YraA is a putative bacterial cysteine protease. The site considered here runs from a helical face bearing Glu18, Phe21, Val22 and Ala25 to a stretch around Leu48 and Phe51, with Pro158 through Asp166 along one edge. All structures and outcomes below are computed, with no affinity measurements behind them.

Target sequence: MSKPAIACVIAPEKFRDEELFVPKATFEKAGYRTLIASTRIGTASGMLGGFATATCPISDLKAADLAALVVVGGSGAHAHLWGHAALHALVREMANAGKPVAAICISPAVLARAGILKGRKATVFKDRASIAELEKGEAVYEPRTCIVDGNIITASGPEAAAEFADEILRLLKAQSL

Starting minibinder, 63 residues: QPPKYYNERYFELMLESQRSEVRKVPDPKERKKLKKKYRKYMKRLYPGMKDFDKYWDKYLGDL

Co-folded model of the target and the binder:
């Protein structure tokens, strides 16, 4: 059986560079296959002028093919990911399968909107709109750099990207493969 | 002024990710263009990295 991938979901523009590049390298160094998904296939641009190629649209992702789902932040996540219905469905499928579902920066709002954070501890980028989304989703918001609650990992921003990736790996290794 | 978390660990992890992206490009001319864009980008993000060329060669020099 081929090893399932860690999907890194980014906005097609203004994704946060460190929140993709740091975790992706961390996962690959640990021996995990990664893929980059966005709203479309092709070059995505980062907030800091970086770029990456999405090889899969979010709508083609299947939870059965994934070891973990990682939603990268950046200001583009608000415009492109917060309201993305197929992403919400995938988030719910991953959570229902007990697989790691992780989001960083403003992207924990995606998890809140998908409905998986009710009663769960979570963090998010410290701005009013993002915190309001967690509260609306009935999360227990805590202003920390990274929070693990079961299979859900949330982190506050690029300064937490390494910690975020390490915690995702820890969950993956505990689920054993 | 770069953030404090822009340390040597982040620098190397970002170069490793960029190596992975460059390896996806099969055409040598397009690879060379992509490497050039990444090098310019990384110099801008880490303007004070003293061993820049050493790390660059380690992660992207053979591509």
């Amino acid at each position: 059986m081929s090893k399932p991938a860690i999907a890194c979901v980014i906005a097609p523009e203004k994704f946060r560079d460190e929140e993709l590049f740091v975790p992706k390298a961390t996962f690959e160094k640990a021996g995990y296959r990664t893929l980059i998904a966005s709203t479309r296939i092709g070059t995505a641009s980062g907030m800091l002028g970086g770029f990456a190629t999405a090889t899969c649209p979010i709508s083609d992702l299947k939870a059965a093919d994934l070891a973990a789902l990682v939603v990268v932040g950046g200001s583009g996540a608000h415009a492109h990911l917060w309201g993305h219905a197929a992403l919400h469905a995938l988030v719910r499928e991953m959570a229902n399968a007990g697989k790691p579902v992780a989001a960083i920066c403003i992207s924990p709002a995606v998890l809140a909107r998908a409905g998986i954070l009710k009663g769960r501890k979570a963090t998010v980028f410290k701005d009013r709109a993002s915190i309001a989304e967690l509260e609306k989703g009935e999360a227990v918001y805590e202003p920390r750099t990274c929070i693990v609650d079961g299979n859900i990992i949330t982190a506050s921003g690029p300064e937490a990207a390494a910690e975020f990736a390490d915690e995702i790996l820890r969950l993956l290794k505990a689920q054993s493969l | 002024q770069p953030p404090k978390y822009y340390n040597e660990r982040y620098f190397e992890l970002m170069l490793e990710s960029q190596r992975s992206e460059v390896r996806k490009v099969p055409d040598p001319k397009e690879r060379k263009k992509l490497k050039k864009k990444y090098r310019k980008y990384m110099k801008r993000l880490y303007p004070g990295m003293k061993d820049f060329d050493k790390y660059w060669d380690k992660y992207l020099g053979d591509l």

The binder's first helix lay along the target's helical face, with binder Tyr10 reaching toward target Ala161. Its second helix covered target Leu48 through Phe51. Each round modified the current lead, initially this starting design, and was compared with it.

## Round 1: K37M

K37M ranked about the same, so the lead stood. Lys37, in the binder's second helix, had rested against target Phe51, while methionine found no lasting partner. The binder shifted, and new contacts from its Gln18 to target Gly50 and Phe51 may have offset the losses.

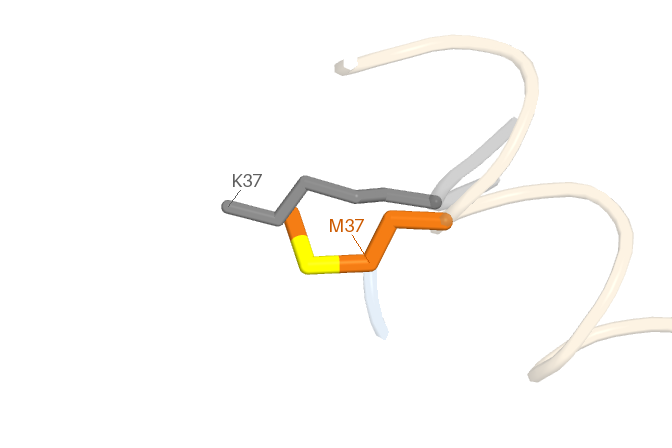
K37M with the old binder overlaid on the new pose, old side chain gray and new orange; target residues, blue in close-ups, are too distant to appear. The close-ups each come from a single predicted structure, whose polar contacts are dashed; some don't hold up in repeat predictions, and the text doesn't count them.

## Round 2: R9K

R9K left predicted affinity essentially unchanged and was not kept. Binder Arg9 had formed a salt bridge with target Asp166, which lysine only grazed. That bridge apparently contributed little.

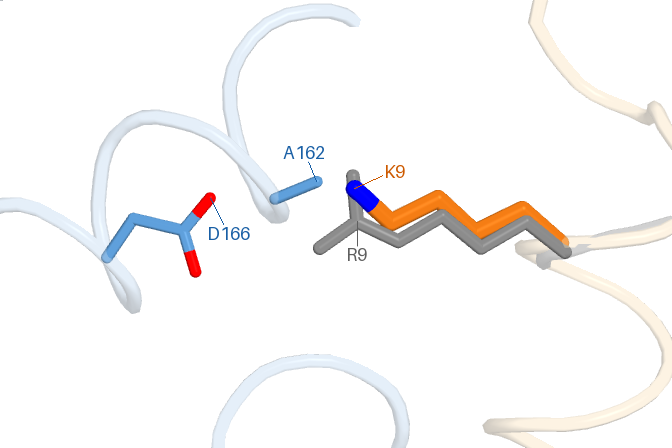
R9K beside target Ala162 and Asp166.

## Round 3: Y6E, S20K, L34W

This trio ranked worse. Binder Tyr6 lost its hydrogen bond and packing with target Glu18, which a glutamate could repel. Binder Ser20's hydrogen bond to target Lys24 also disappeared, while Trp34 maintained contact with target Phe51. The binder moved, and no single replacement could be blamed.

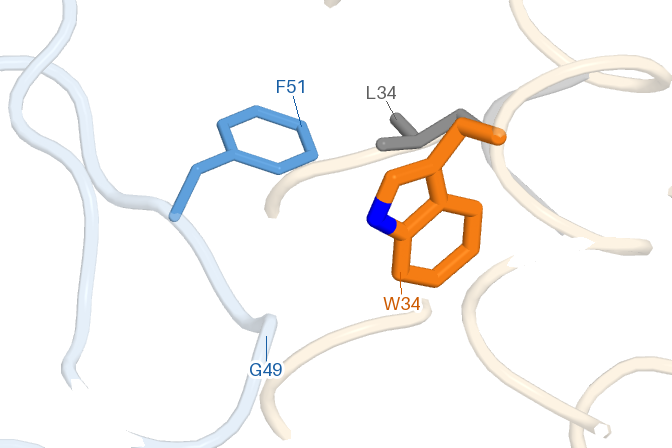
L34W near target Gly49 and Phe51, with the old binder overlaid on the new pose.

## Round 4: K24F

K24F was expected to reduce affinity. Binder Lys24 had sat near the target's own Lys24, and phenylalanine removed that like-charge pairing without finding a stable contact. Binder Ser17 and Glu21 also lost hydrogen bonds to the target backbone at Ala25 and Thr53, respectively.

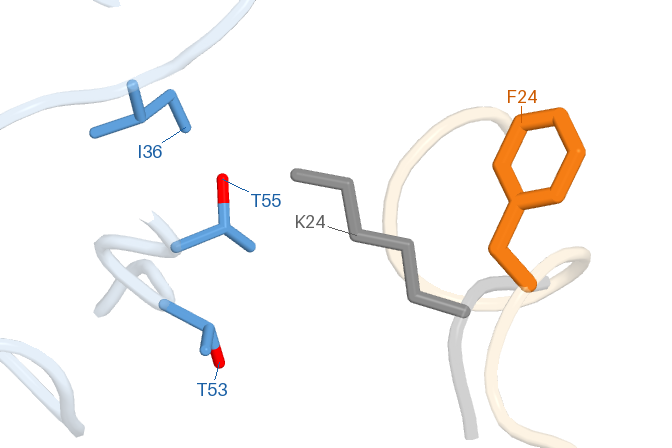
K24F near target Ile36, Thr53 and Thr55.

## Round 5: K24L

With K24L the ranking held level, and the lead stayed. Leucine also lacked a partner, and binder Ser20 and Glu21 lost their links to target Lys24. The backbone hydrogen bonds lost with phenylalanine survived, perhaps because leucine is smaller. Neither way of removing the charge helped.

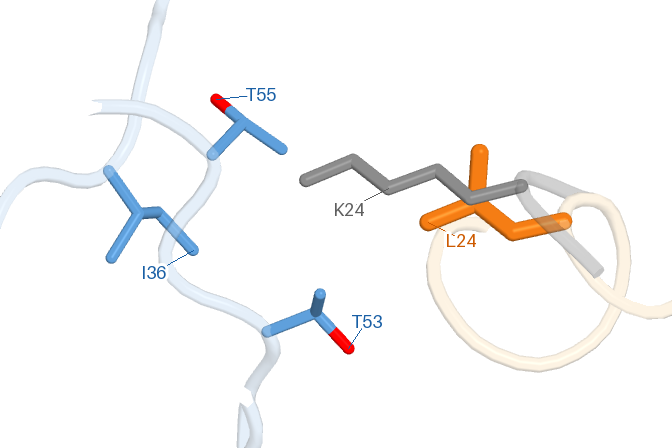
K24L near target Ile36, Thr53 and Thr55.

## Round 6: Y10V, E16V, R44E

Together, these ranked far worse. Binder Tyr10 had hydrogen-bonded to the target backbone at Pro158, Ala161 and Ala162, whereas the short valine merely brushed target Val22. Binder Val16 preserved packing but could not form a salt bridge with target Lys29, and binder Glu44 lost arginine's hydrogen bond to the target's Leu48 backbone.

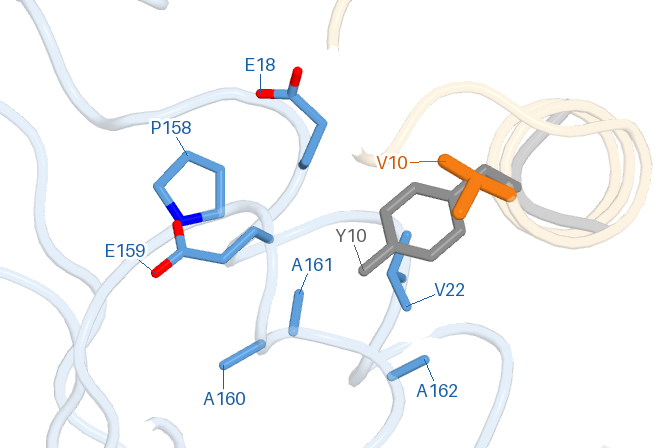
Y10V beside target Glu18, Val22 and Pro158 through Ala162.

## Round 7: Y10L, Y41M, R44W

These replacements were expected to reduce affinity sharply. The binder could no longer be placed reliably, leaving no new contacts to interpret. It had given up two tyrosines and an arginine that all hydrogen-bonded to the target, including Tyr41, which had covered target Leu48 through Gly50.

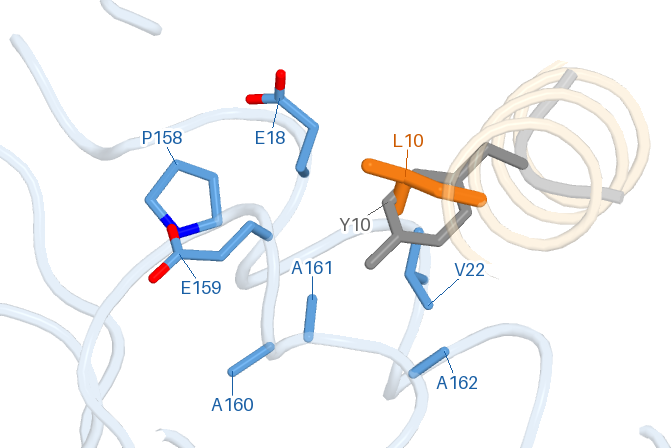
Y10L with target Glu18, Val22 and Pro158 through Ala162.

## Round 8: Y6L, Y10T, Y41F

This combination ranked worse. All three binder tyrosines lost their hydrogen bonds. Binder Leu6 still touched target Glu18, and binder Phe41 still covered target Leu48 through Gly50, but binder Thr10 reached only target Val22. Shrinking position 10 was a plausible, though unisolated, cause.

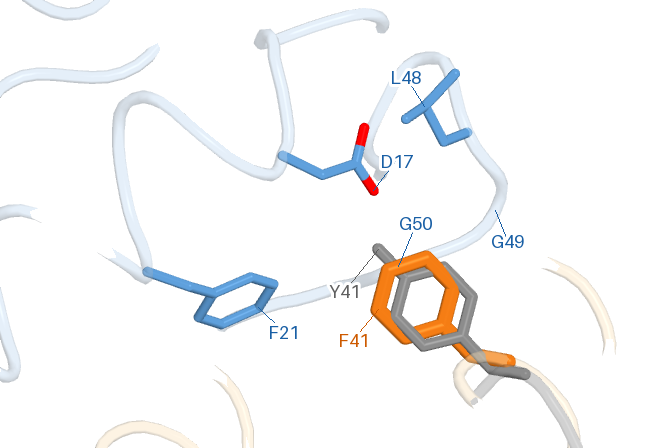
Y41F against target Asp17, Phe21 and Leu48 through Gly50.

## Round 9: L13E, Y38H, R44Y

The variant carrying these three ranked far worse, and its docking was uncertain. Binder Leu13 had nestled against target Val22 and Ala25, a nonpolar patch probably ill suited to glutamate. Binder Tyr38 and Arg44, which had hydrogen-bonded to the target backbone at Phe51 and Leu48, were replaced too, so the cause remained open.

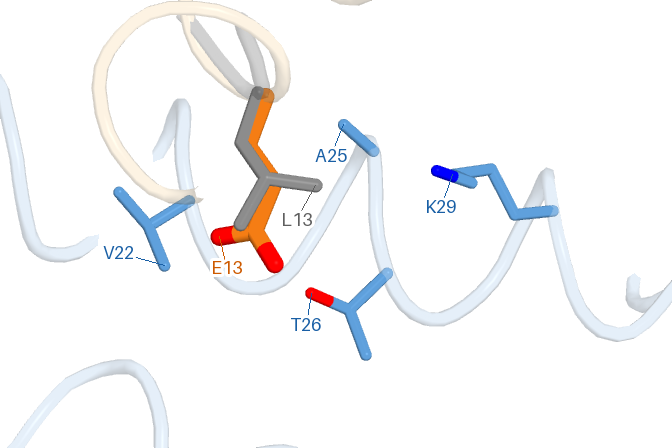
L13E near target Val22, Ala25, Thr26 and Lys29, with the variant overlaid on the earlier pose.

## Round 10: L45K

L45K alone was expected to reduce affinity greatly. Leu45, in the binder's second helix, had leaned on target Leu48; with lysine, no dependable binding arrangement emerged. A charge probably disrupted this hydrophobic pairing, perhaps aggravated by nearby target Arg16.

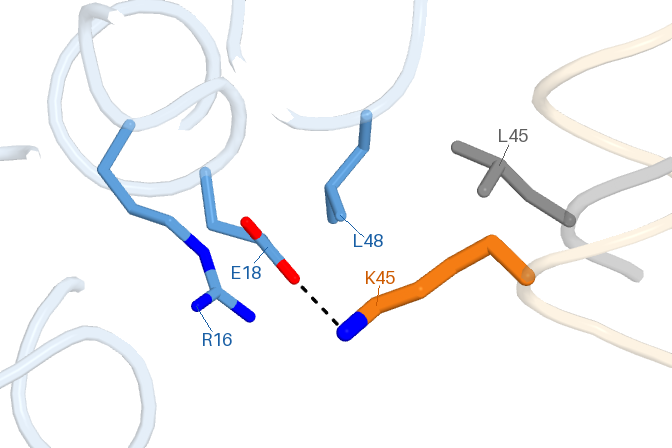
L45K with target Arg16, Glu18 and Leu48.

## Round 11: Y10D, L13F, Y41W

This set ranked far worse, with no trustworthy model of the complex. Binder Asp10 put a charge where a ring had met target Val22, while Phe13 and Trp41 enlarged side chains already against the target. Either charge or crowding could have been responsible.

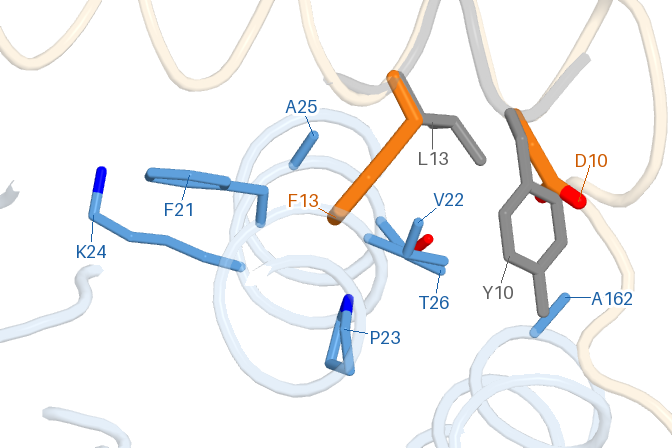
Y10D and L13F near target Phe21 through Thr26 and Ala162, with the variant overlaid on the earlier pose.

## Round 12: R44I

On its own, R44I ranked worse. Binder Arg44 had donated a hydrogen bond to the target's Leu48 backbone. Isoleucine's side chain cannot do that and made no persistent contact, suggesting that arginine's reach and polar tip mattered.

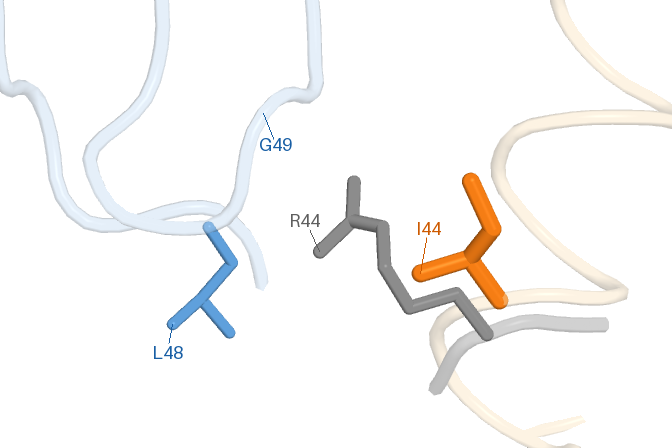
R44I near target Leu48 and Gly49.

## Round 13: Y10F, L34E, Y41T

A large reduction in affinity was expected from this group. Binder Phe10 traded tyrosine's backbone hydrogen bonds for packing against target Glu18 and Val22, and binder Glu34 stayed on target Phe51. Binder Thr41 retained only target Leu48, uncovering the neighboring glycines, which may have contributed as the binder repositioned.

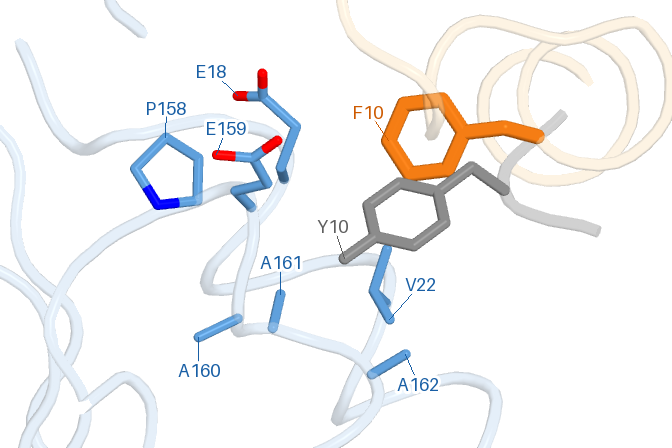
Y10F beside target Glu18, Val22 and Pro158 through Ala162.

## Round 14: Y6L, S17A, L34M

These three ranked worse. Binder Leu6 hardly reached target Glu18, while Met34 preserved contact with target Phe51. Binder Ala17 still touched target Phe21 but lacked serine's hydrogen bonds to the target backbone at Phe21 and Ala25. Those polar losses may have outweighed new contacts from binder Met14 and Gln18.

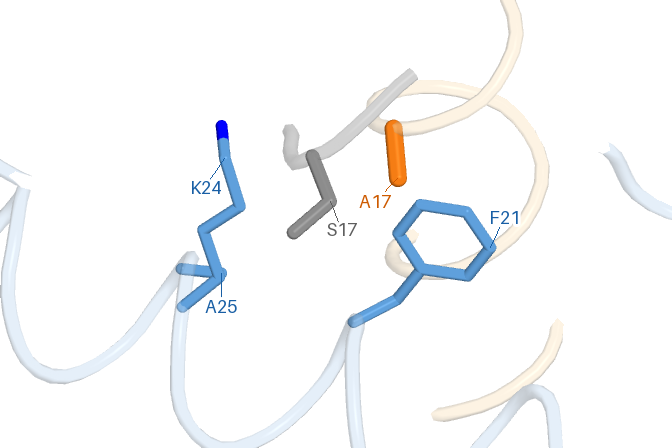
S17A against target Phe21, Lys24 and Ala25.

## Round 15: Y10F, L34N, L45M

This trio was expected to enhance affinity and became the current lead. Binder Phe10 lay against target Glu18 and Val22, showing that tyrosine's hydrogen bonds were dispensable here. Binder Asn34 and Met45 maintained contact with target Phe51 and Leu48, respectively. Binder Met14 gained target Val22, and binder Lys24 hydrogen-bonded to the target's Thr53 backbone. Credit could not be divided among the replacements.

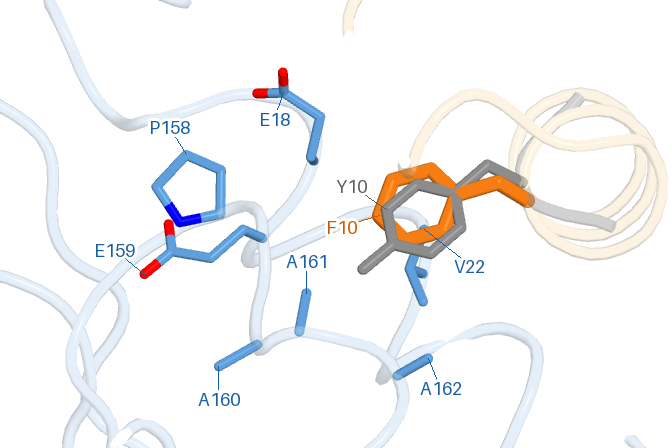
Y10F alongside target Glu18, Val22 and Pro158 through Ala162.

## Round 16: M45L

M45L ranked better and gave a new lead, retaining Y10F and L34N. Both methionine and the restored leucine touched target Leu48, so the contacts did not explain the gain. Leucine's branched, less flexible side chain may simply have fitted more snugly.

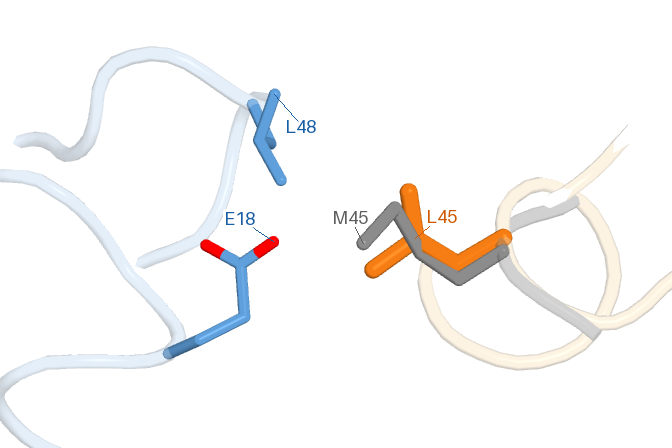
M45L beside target Glu18 and Leu48.

## Round 17: R9Q, F10M, Y41D

These replacements ranked far worse. Binder Gln9 lost the salt bridge to target Asp166, and binder Met10 retained only target Val22. Binder Tyr41 had spanned target Asp17, Phe21 and Leu48 through Gly50, whereas aspartate touched just Gly49. The binder settled differently, plausibly because it had lost both rings.

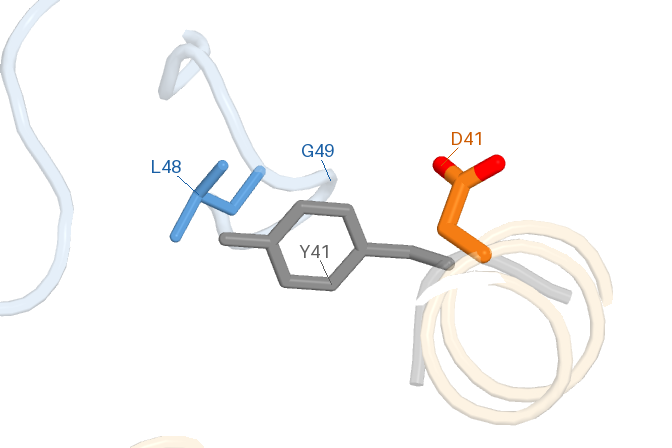
Y41D near target Leu48 and Gly49, with the old binder overlaid on the new pose.

## Round 18: Q18L, Y41F, Y46F

This combination was expected to enhance affinity and took the lead. Binder Gln18 had only skimmed target Phe21, while leucine settled against its ring. Binder Phe41 preserved tyrosine's packing without the hydrogen bond to target Asp17, and binder Phe10 gained target Ala161. Binder position 46 had no regular target contact before or after. Added nonpolar packing was a reasonable explanation, though no replacement was isolated.

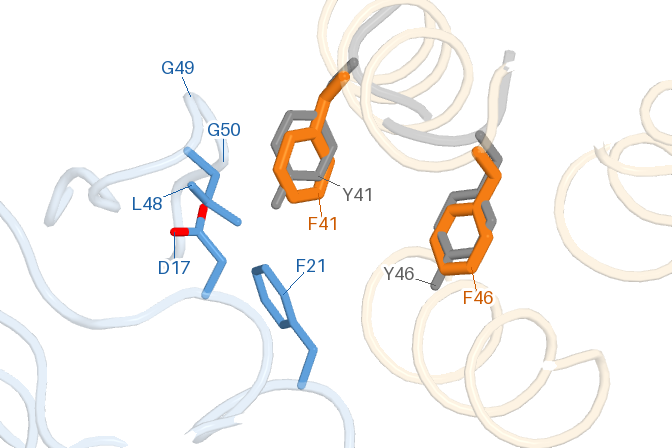
Y41F and Y46F, with target Asp17, Phe21 and Leu48 through Gly50.

## What this target wants

The best design overall carried Y10F, Q18L, L34N, Y41F and Y46F. It ranked far better than the start, with a confidently predicted interface.

Final sequence: QPPKYYNERFFELMLESLRSEVRKVPDPKERKKNKKKYRKFMKRLFPGMKDFDKYWDKYLGDL

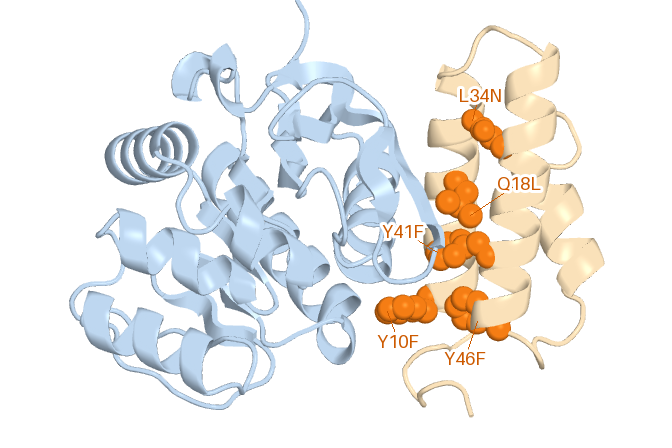
The final complex, target pale blue and binder pale orange, with side chains that differ from the start as orange spheres.

The predictions favor aromatic rings at binder positions 10, against target Val22, and 41, across target Leu48 through Gly50. Phenylalanine sufficed at both. They favor leucine at binder position 45 against target Leu48 and, on evidence from combined replacements only, at 13 and 18 along the helical face.

Among polar contacts, binder Arg44's hydrogen bond to the target backbone had the clearest support. The best design also kept hydrogen bonds from binder Tyr6, Ser17 and Tyr38 and the salt bridge from binder Glu16, none tested alone. Binder positions 9 and 37 each tolerated a replacement.

The predictions argue against lysine at binder position 45, isoleucine at 44 and phenylalanine at 24. Small or acidic side chains at 10 or 41 also look best avoided, since every combination containing one ranked lower.